Scientist: The target is an archease domain-containing protein from a Deltaproteobacteria bacterium: MTEKTPDFEIVNHTADLGMLVRGKDLQDLFVSAATALAGLLARRNSNKPPTQVPISLEGEDLTDTFVRWLGEILYLFNGEGLLFTGVSKFTLSPPRYVEAIVLAAPYDPEKDEIVHEIKAVTYHQASVSQVSDGWEARVIFDL

The starting nanobody, numbered sequentially along its chain, is: QVQLQESGGGLVQPGGSLRLSCAASGTILSEHHTGWYRQAPGKERELVASIMKSGKTAYAESVEGRFTISRDNVKNTLYLQMNSLKPEDTAMYYCRDVNSDSWGQGTQVTVSS

Here is the predicted structure of the unmutated complex.
């Protein structure tokens, strides 16, 4: 049983929250970004069984697809009380279509701790770029 | 107080069918993610099928194509139609309101010749 440890760093001033995420390929990048966002939303101390949530989306380009992907992950928490814990399937095909089965668990207000109250994933300075040994993405959240 | 009551389990031969029901009170199933889980003796409880409040569904690989989850919003009842049953489907089956993390007490399904 292994949870993903994302390669990311927080990029912010006190008024904004952003992150820079890295992945060895696009699947790793998207999953790492979702994992990082989940950690920015809440510290999960509970061990409730997850459920599966199918997600299907299409963006206009790779960056838009990435922002929309994180928007779905955010909505699961803000709208449903379900915190992303991983994927059982993930396909990005072509760079604009995501088909995934997400694993998510209910937030436990007695054991889990809210970290940030994030309102939205923004397009401001959002980017997804190929780098020498993988991929890198930048995104800024609205608090 | 959320209450979930499963029914419809029993003994069935391989290849047979059963329909499980989960009647709910104290919650509105159509407003939550809900699902069926199962637990065989000595094993961990595993997800079998889920239905989102939107109506989208997902299934464990081992049951896909054989099981169908559905919800009757008028009766506030969750269903699991189980076809082409196999001995490895033998387990106690539980329904769950995922958002409130509420569970029923289970209904036994036994598949044997």
């Amino acid at each position: 049983m292994t949870e993903k440890t994302p390669d990311f760093e927080i990029v912010n001033h006190t008024a904004d929250l952003g992150m820079l995420v890295r992945g060895k390929d696009l699947q790793d990048l998207f999953v790492s970004a979702a994992t990082a966002l989940a950690g920015l939303l809440a510290r999960r101390n509970s061990n409730k069984p997850p459920t599966q949530v199918p997600i299907s989306l299409e963006g206009e380009d790779l960056t838009d697809t990435f922002v929309r992907w994180l928007g779905e992950i955010l909505y699961l928490f803000n709208g449903e009380g379900l915190l992303f814990t991983g994927v059982s399937k993930f396909t990005l095909s072509p760079p604009r279509y995501v088909e995934a089965i997400v694993l998510a668990a209910p937030y436990d207000p007695e054991k889990d701790e809210i970290v940030h109250e994030i309102k939205a994933v923004t397009y401001h300075q959002a980017s997804v770029s190929q780098v020498s040994d993988g991929w890198e993405a930048r995104v800024i959240f609205d608090l | 107080q959320v209450q979930l009551q499963e029914s419809g389990g029993g003994l069935v031969q391989p290849g047979g069918s059963l329909r499980l029901s989960c009647a709910a009170s104290g919650t509105i199933l159509s407003e939550h993610h809900t699902g069926w889980y199962r637990q065989a003796p000595g094993k961990e409880r595993e997800l079998v099928a889920s239905i989102m409040k939107s109506g989208k569904t997902a299934y464990a690989e081992s049951v896909e194509g054989r099981f169908t989850i559905s919800r009757d919003n008028v009766k506030n009842t969750l269903y699991l139609q189980m076809n082409s049953l196999k001995p490895e489907d033998t387990a106690m089956y539980y329904c769950r309101d995922v958002n409130s993390d509420s569970w029923g007490q289970g209904t036994q399904v036994t598949v044997s010749s």

Colleague: All structures and binding outcomes here are predicted, not measured.

Scientist: Before I order H33F, in CDR1, is it predicted to hurt binding?

Colleague: No, it is predicted to help greatly. The binder's His33 hydrogen-bonds to target Glu80 and touches Leu82. Phe33 gives up that bond but rests against target Thr51, Val53 and Leu82, a largely nonpolar strand surface that plausibly suits a phenyl ring. The binder also shifts, rearranging its framework contacts. This becomes the reference, the best design so far.

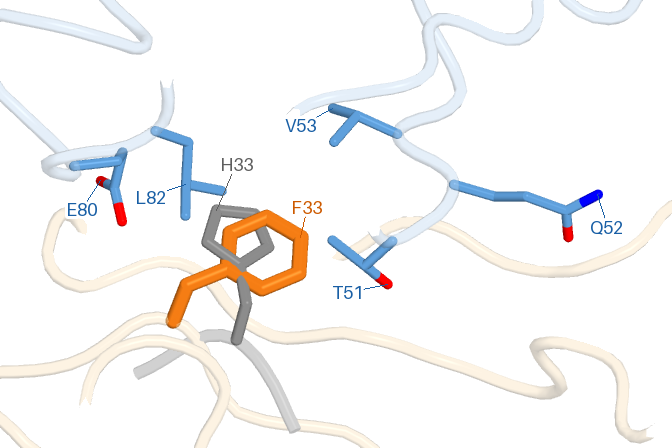
H33F near target Thr51, Val53, Glu80 and Leu82, with the old side chain gray, the new one orange and target residues blue. The close-ups each come from a single predicted structure, whose polar contacts are dashed; the text counts only contacts that most of the models share.

Scientist: With F33I and R96E, would the modelled binder hold on more firmly?

Colleague: No, far less firmly, and no reliable pose emerges. The mutations remove the new ring and reverse the charge of CDR3's Arg96, which hydrogen-bonds to the backbone of target Pro49. Glutamate cannot donate that bond, though either change could be responsible.

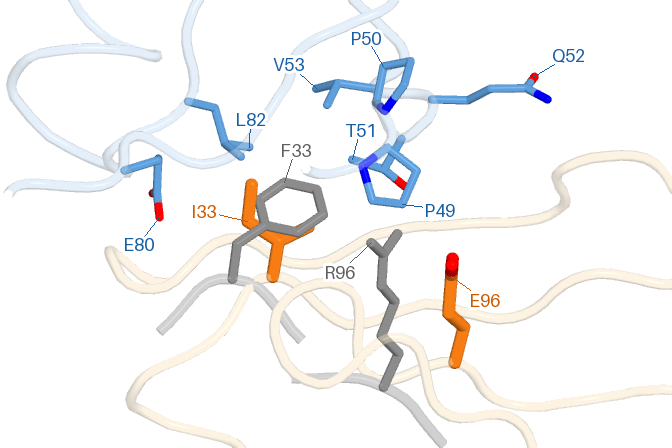
F33I and R96E with target Pro49, Thr51, Val53 and Leu82.

Scientist: Evaluate the effect of F33W with S54I on affinity.

Colleague: Predicted affinity falls sharply, leaving the binder's position uncertain. Tryptophan may crowd the surface Phe33 covers. In CDR2, Ser54 bonds to target Glu80 through its backbone, which a branched isoleucine might displace.

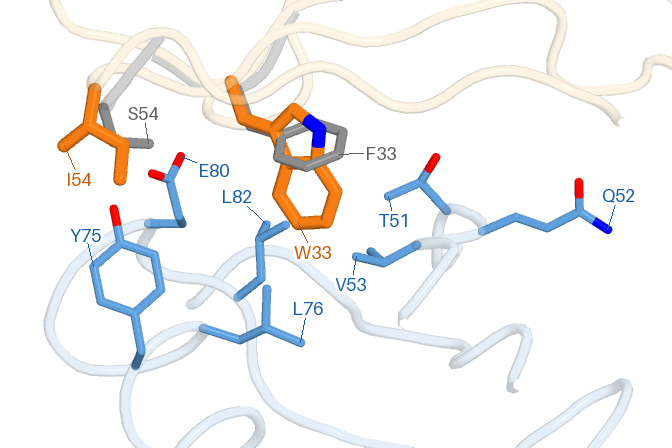
F33W and S54I laid onto the reference pose, near target Val53, Tyr75, Glu80 and Leu82.

Scientist: How does K56R, in CDR2, stack up against the reference?

Colleague: Roughly level in the predictions. The binder's Lys56 only grazes Glu72 on a target helix, while Arg56 forms a salt bridge with it. Exposed charge pairs often gain little because they compete with water, which may apply here. The mutation is not kept.

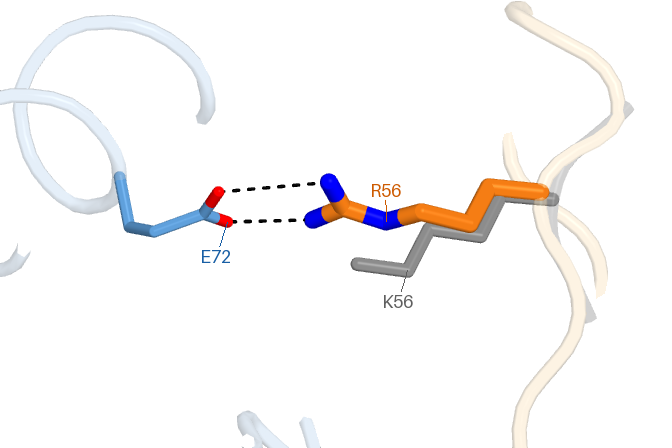
K56R beside target Glu72.

Scientist: Is the variant with F33Y, R96H, N99E and D101W worth synthesizing for tighter binding?

Colleague: No, it is expected to bind much worse. Tyr33 keeps the ring's packing and adds a hydrogen bond to the backbone of target Gln52, while Trp101 touches target Pro49 as the aspartate does. But the binder's His96 and Glu99 lose the bonds that arginine and asparagine make to the backbones of target Pro49 and Glu80. Those CDR3 losses are plausible causes, though neither is isolated.

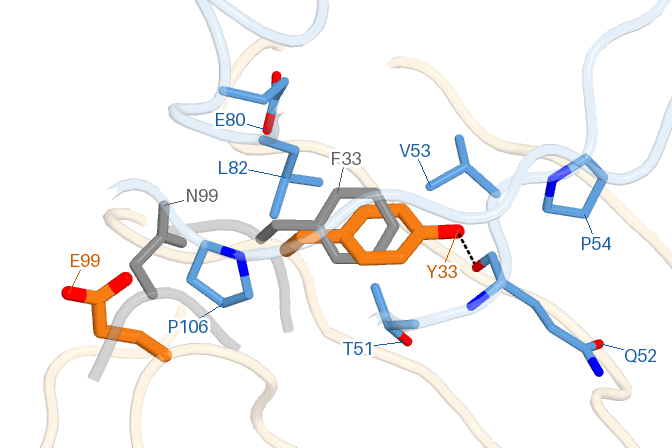
F33Y and N99E with target Thr51, Gln52, Val53, Glu80 and Leu82.

Scientist: Do F33W, M52K, K53N and V98I together improve on the reference?

Colleague: No, they are a large predicted step backward, without a dependable pose. In the reference, the binder's Met52 and Lys53 meet target Glu80, and its Phe33 and Val98 lie against target Thr51. Both patches change at once, so the cause is unclear.

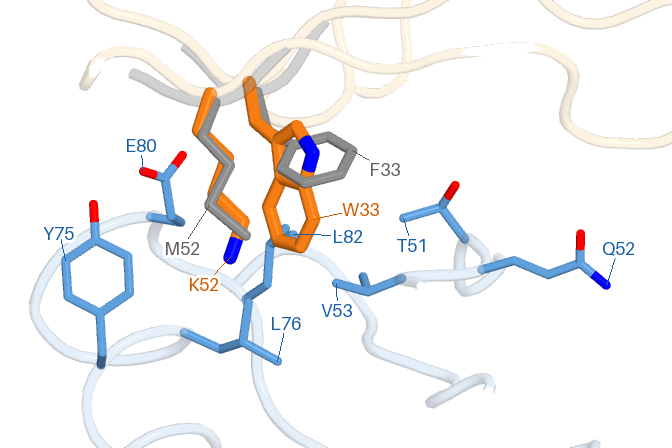
F33W and M52K laid onto the reference pose, near target Thr51, Val53, Glu80 and Leu82.

Scientist: Before ordering F33W, S54P, A58Y and V98P together, should I expect binding to suffer?

Colleague: Yes, severely; the prediction finds no convincing placement. Proline lacks a backbone NH, so Pro54 cannot donate a bond to target Glu80, and Pro98 may distort CDR3. Larger rings also replace the binder's Phe33 and its Ala58, which touches target Pro54. Every Trp33 variant so far fares poorly, but always alongside other mutations.

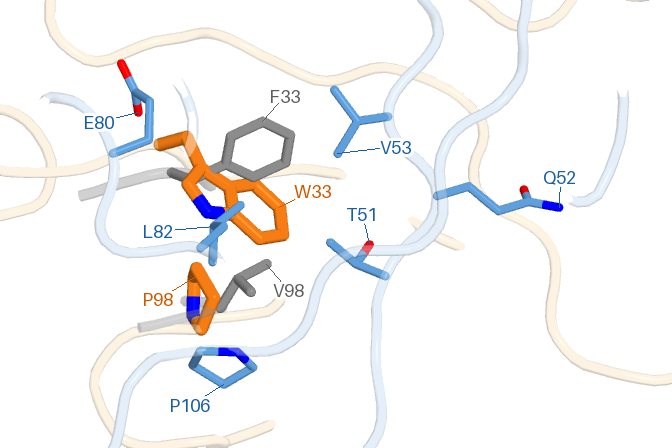
F33W and V98P laid onto the reference pose, near target Thr51, Val53, Leu82 and Pro106.

Scientist: Would V98I with D101S give a firmer hold?

Colleague: No, a much weaker one in the model, with no settled pose. The binder's Val98 touches target Thr51, and its Asp101 touches target Pro49. An extra methyl might crowd the first contact, and serine removes a negative charge near target Lys48, but the contacts don't establish why the loss is so large.

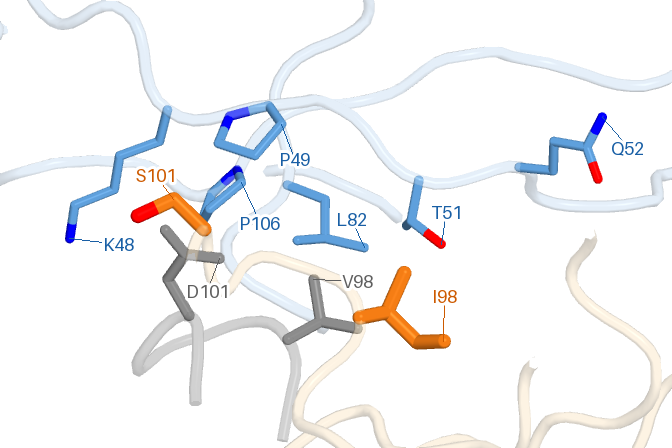
V98I and D101S laid onto the reference pose, near target Lys48, Pro49 and Thr51.

Scientist: What do H32R, S54Y, V98K and N99K together do to affinity?

Colleague: Computed affinity drops steeply, and the pose is unresolved. The binder's His32, Ser54 and Asn99 all lie near target Glu80, yet adding positive charge around it brings no benefit in this combination. Lys98 might be costly, since it puts a charge where valine meets target Thr51.

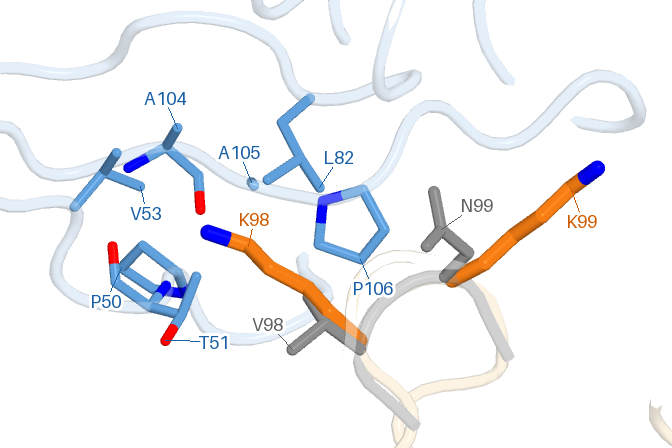
V98K and N99K laid onto the reference pose, near target Thr51, Leu82 and Pro106.

Scientist: How does the variant with F33G, K56R, T57F and A58Y compare with the reference?

Colleague: It is predicted to be clearly ahead. Gly33 loses the ring's contacts, but the binder shifts and CDR2 does more. Arg56 forms a salt bridge with target Glu72, lies against target Pro54 and bonds to its backbone. Tyr58 trades alanine's contact with that proline for packing against target Gln52 and Ile101, plus a hydrogen bond to the glutamine. Phe57, like the threonine before it, contributes little contact.

K56R alone is neutral, so any benefit from it probably depends on the new setting. All four mutations carry forward as the reference.

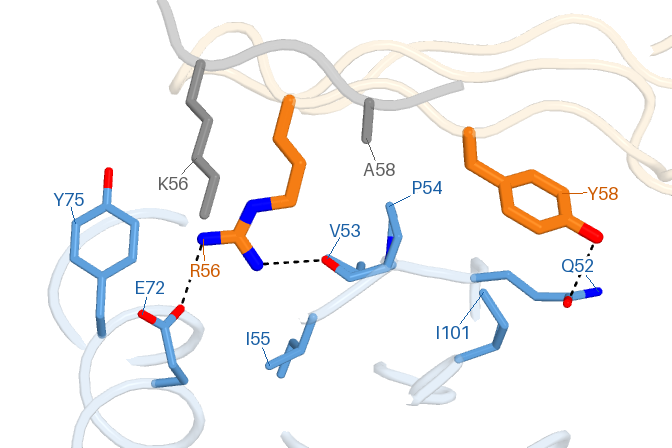
K56R and A58Y with target Gln52, Pro54, Glu72 and Ile101.

Scientist: Is M52Y with F57L worth making for tighter binding?

Colleague: Likely yes, as the predicted gain is clear. The binder's Met52 touches target Thr51 and Val53. Tyr52 extends that packing to target Gln52 and Leu82, and hydrogen-bonds to Thr51 and the Gln52 backbone. It thus puts a ring back on the surface Phe33 once covered. Leu57, like Phe57, only brushes target Pro54, so tyrosine is the likelier contributor. Both mutations join the reference.

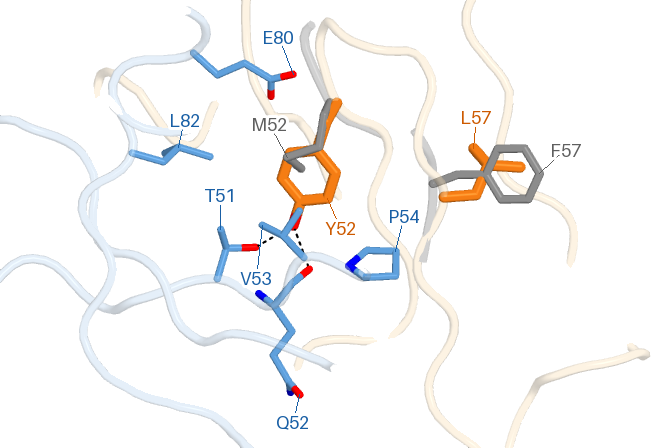
M52Y and F57L with target Thr51, Gln52, Val53, Pro54 and Leu82.

Scientist: Is Y52R with Y58F an improvement?

Colleague: No, it is a major predicted setback, with no trustworthy pose. Arg52 replaces the ring on target Val53 and Leu82 with a flexible, charged chain. Phe58 lacks the hydroxyl available for bonding to target Gln52. Either loss could matter.

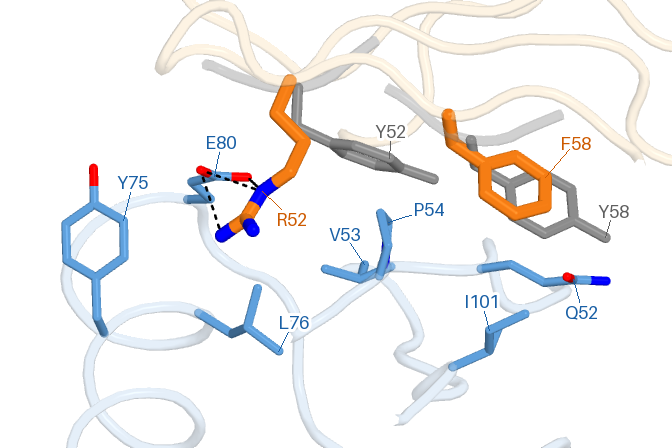
Y52R and Y58F with target Gln52, Val53, Pro54 and Ile101.

Scientist: Before I order Y52M with R96G, does that pair hurt binding?

Colleague: Yes, predicted binding suffers badly. The binder's Met52 touches target Glu80 and Leu82 but loses tyrosine's hydrogen bonds and its packing along Thr51 to Val53. Gly96 loses arginine's hold on target Pro49. Weakening two separate anchors probably explains the drop.

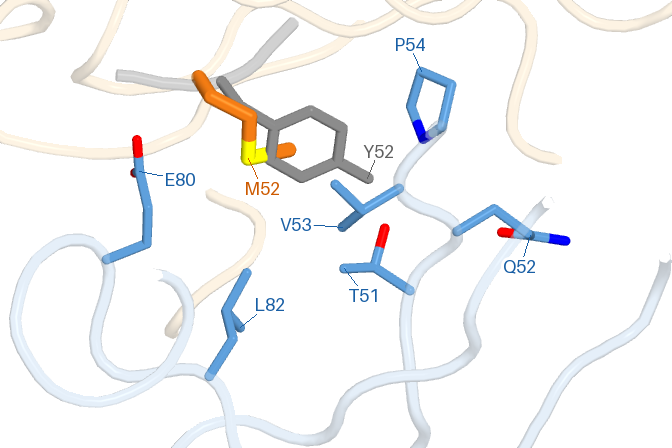
Y52M with target Thr51, Gln52, Val53, Glu80 and Leu82.

Scientist: With R56D alone, would the binder hold more firmly?

Colleague: No, far less firmly by prediction, and it has no credible pose. Aspartate is too short to reproduce arginine's contacts with target Pro54, and it faces target Glu72 with a like charge. This single mutation shows that the position matters, probably through both reach and charge.

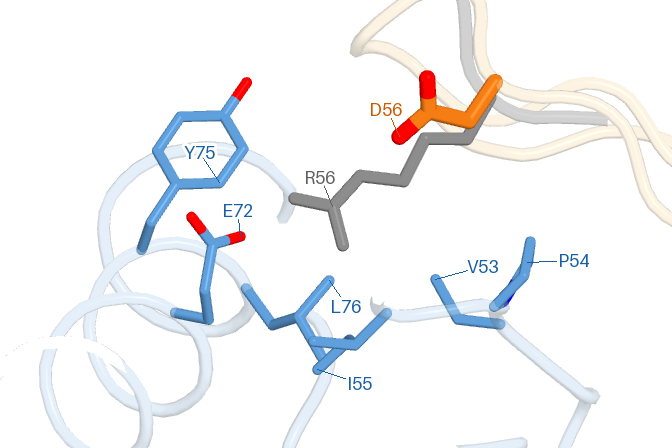
R56D laid onto the reference pose, near target Pro54 and Glu72.

Scientist: Evaluate S54Q for affinity.

Colleague: There is no discernible predicted effect. Like serine, the binder's Gln54 rests on target Tyr75 and bonds to Glu80 through its backbone. Only serine's side-chain bond to Glu80 disappears, suggesting that it is dispensable. The reference keeps Ser54.

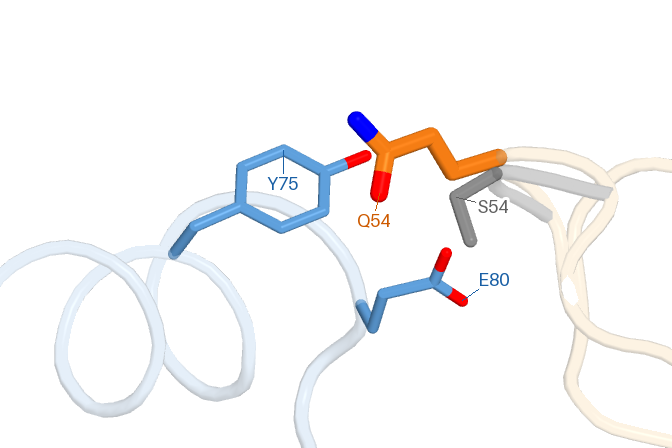
S54Q beside target Tyr75 and Glu80.

Scientist: Where does S54T with D101F stand against the reference?

Colleague: Far behind in the predictions, with no clear placement. Thr54 keeps a hydroxyl but branches close to the backbone that bonds to target Glu80. Phe101 removes the binder's negative charge beside target Lys48. Their effects can't be separated.

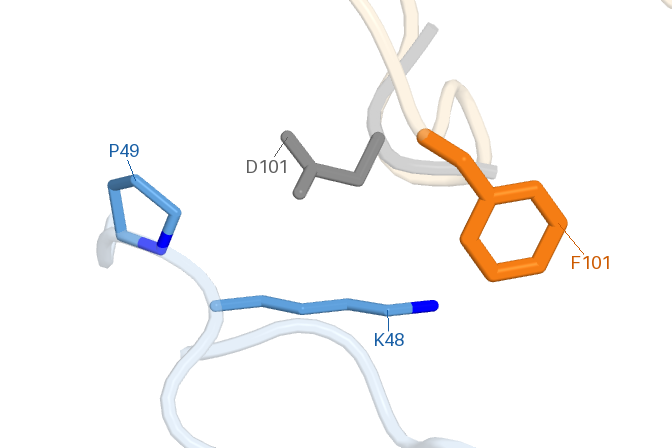
D101F laid onto the reference pose, near target Lys48 and Pro49.

Scientist: Is S54I with D101K worth synthesizing?

Colleague: No, it is expected to bind far worse, and its pose is undetermined. The binder's Lys101 may repel target Lys48. Ile54 branches like threonine, and since the longer glutamine is tolerated, any problem there is probably shape rather than length.

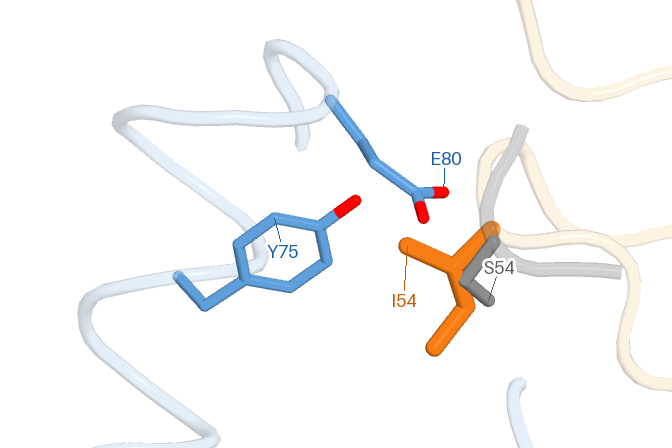
S54I laid onto the reference pose, near target Tyr75 and Glu80.

Scientist: Do Y52F, K53R, L57T and Y58A together improve binding?

Colleague: No, they are a big computed step backward, lacking a reliable pose. Phe52 loses the hydroxyl that can bond to the target strand, and Ala58 strips away the ring on target Gln52 and Ile101. Those seem likelier causes than Arg53, which keeps a positive charge near target Glu80, or Thr57, at a position with little contact.

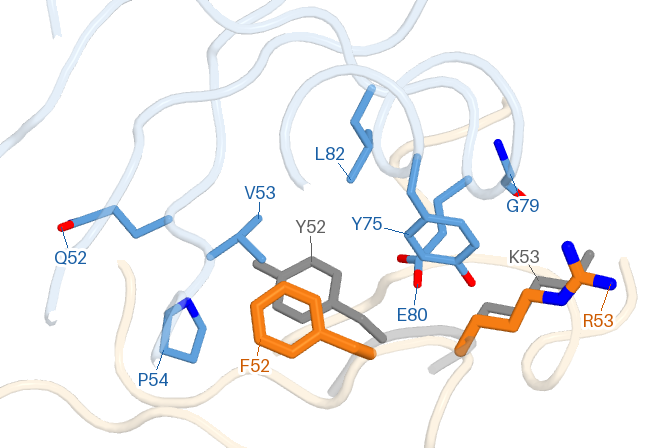
Y52F and K53R laid onto the reference pose, near target Gln52, Val53, Glu80 and Leu82.

Scientist: Which design is best overall?

Colleague: The one carrying H33G, M52Y, K56R, T57L and A58Y. It is predicted to bind far better than the start, with a confidently modelled interface.

Its sequence is: QVQLQESGGGLVQPGGSLRLSCAASGTILSEHGTGWYRQAPGKERELVASIYKSGRLYYAESVEGRFTISRDNVKNTLYLQMNSLKPEDTAMYYCRDVNSDSWGQGTQVTVSS

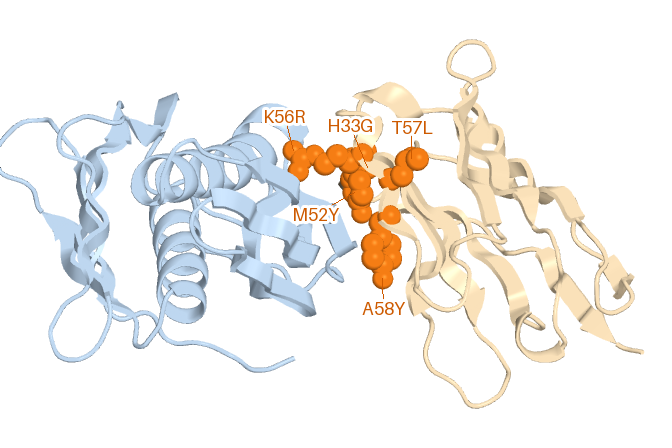
The whole final complex, with the target pale blue, the binder pale orange and side chains that differ from the start as orange spheres.

Scientist: So what does this target want from a binder?

Colleague: The predictions favor an aromatic ring over target Thr51, Val53 and Leu82, supplied by Phe33 or, in the best design, by Tyr52 with glycine at 33. They also favor binder Tyr58 against target Gln52 and Ile101, and a long, positive Arg56 spanning target Pro54 and Glu72. Binder position 54 accepts serine or glutamine, with its backbone bonded to target Glu80, while position 57 makes little contact.

In CDR3, they favor keeping Arg96 and Asn99 for bonds to the backbones of target Pro49 and Glu80, a compact Val98 against target Thr51 and Pro106, and Asp101 near target Lys48.

The clearest thing to avoid is aspartate at binder position 56. The predictions also disfavor replacing the tyrosines at 52 and 58, branched residues at 54, tryptophan at 33 and changes to those CDR3 contacts, though that evidence comes only from combined mutations.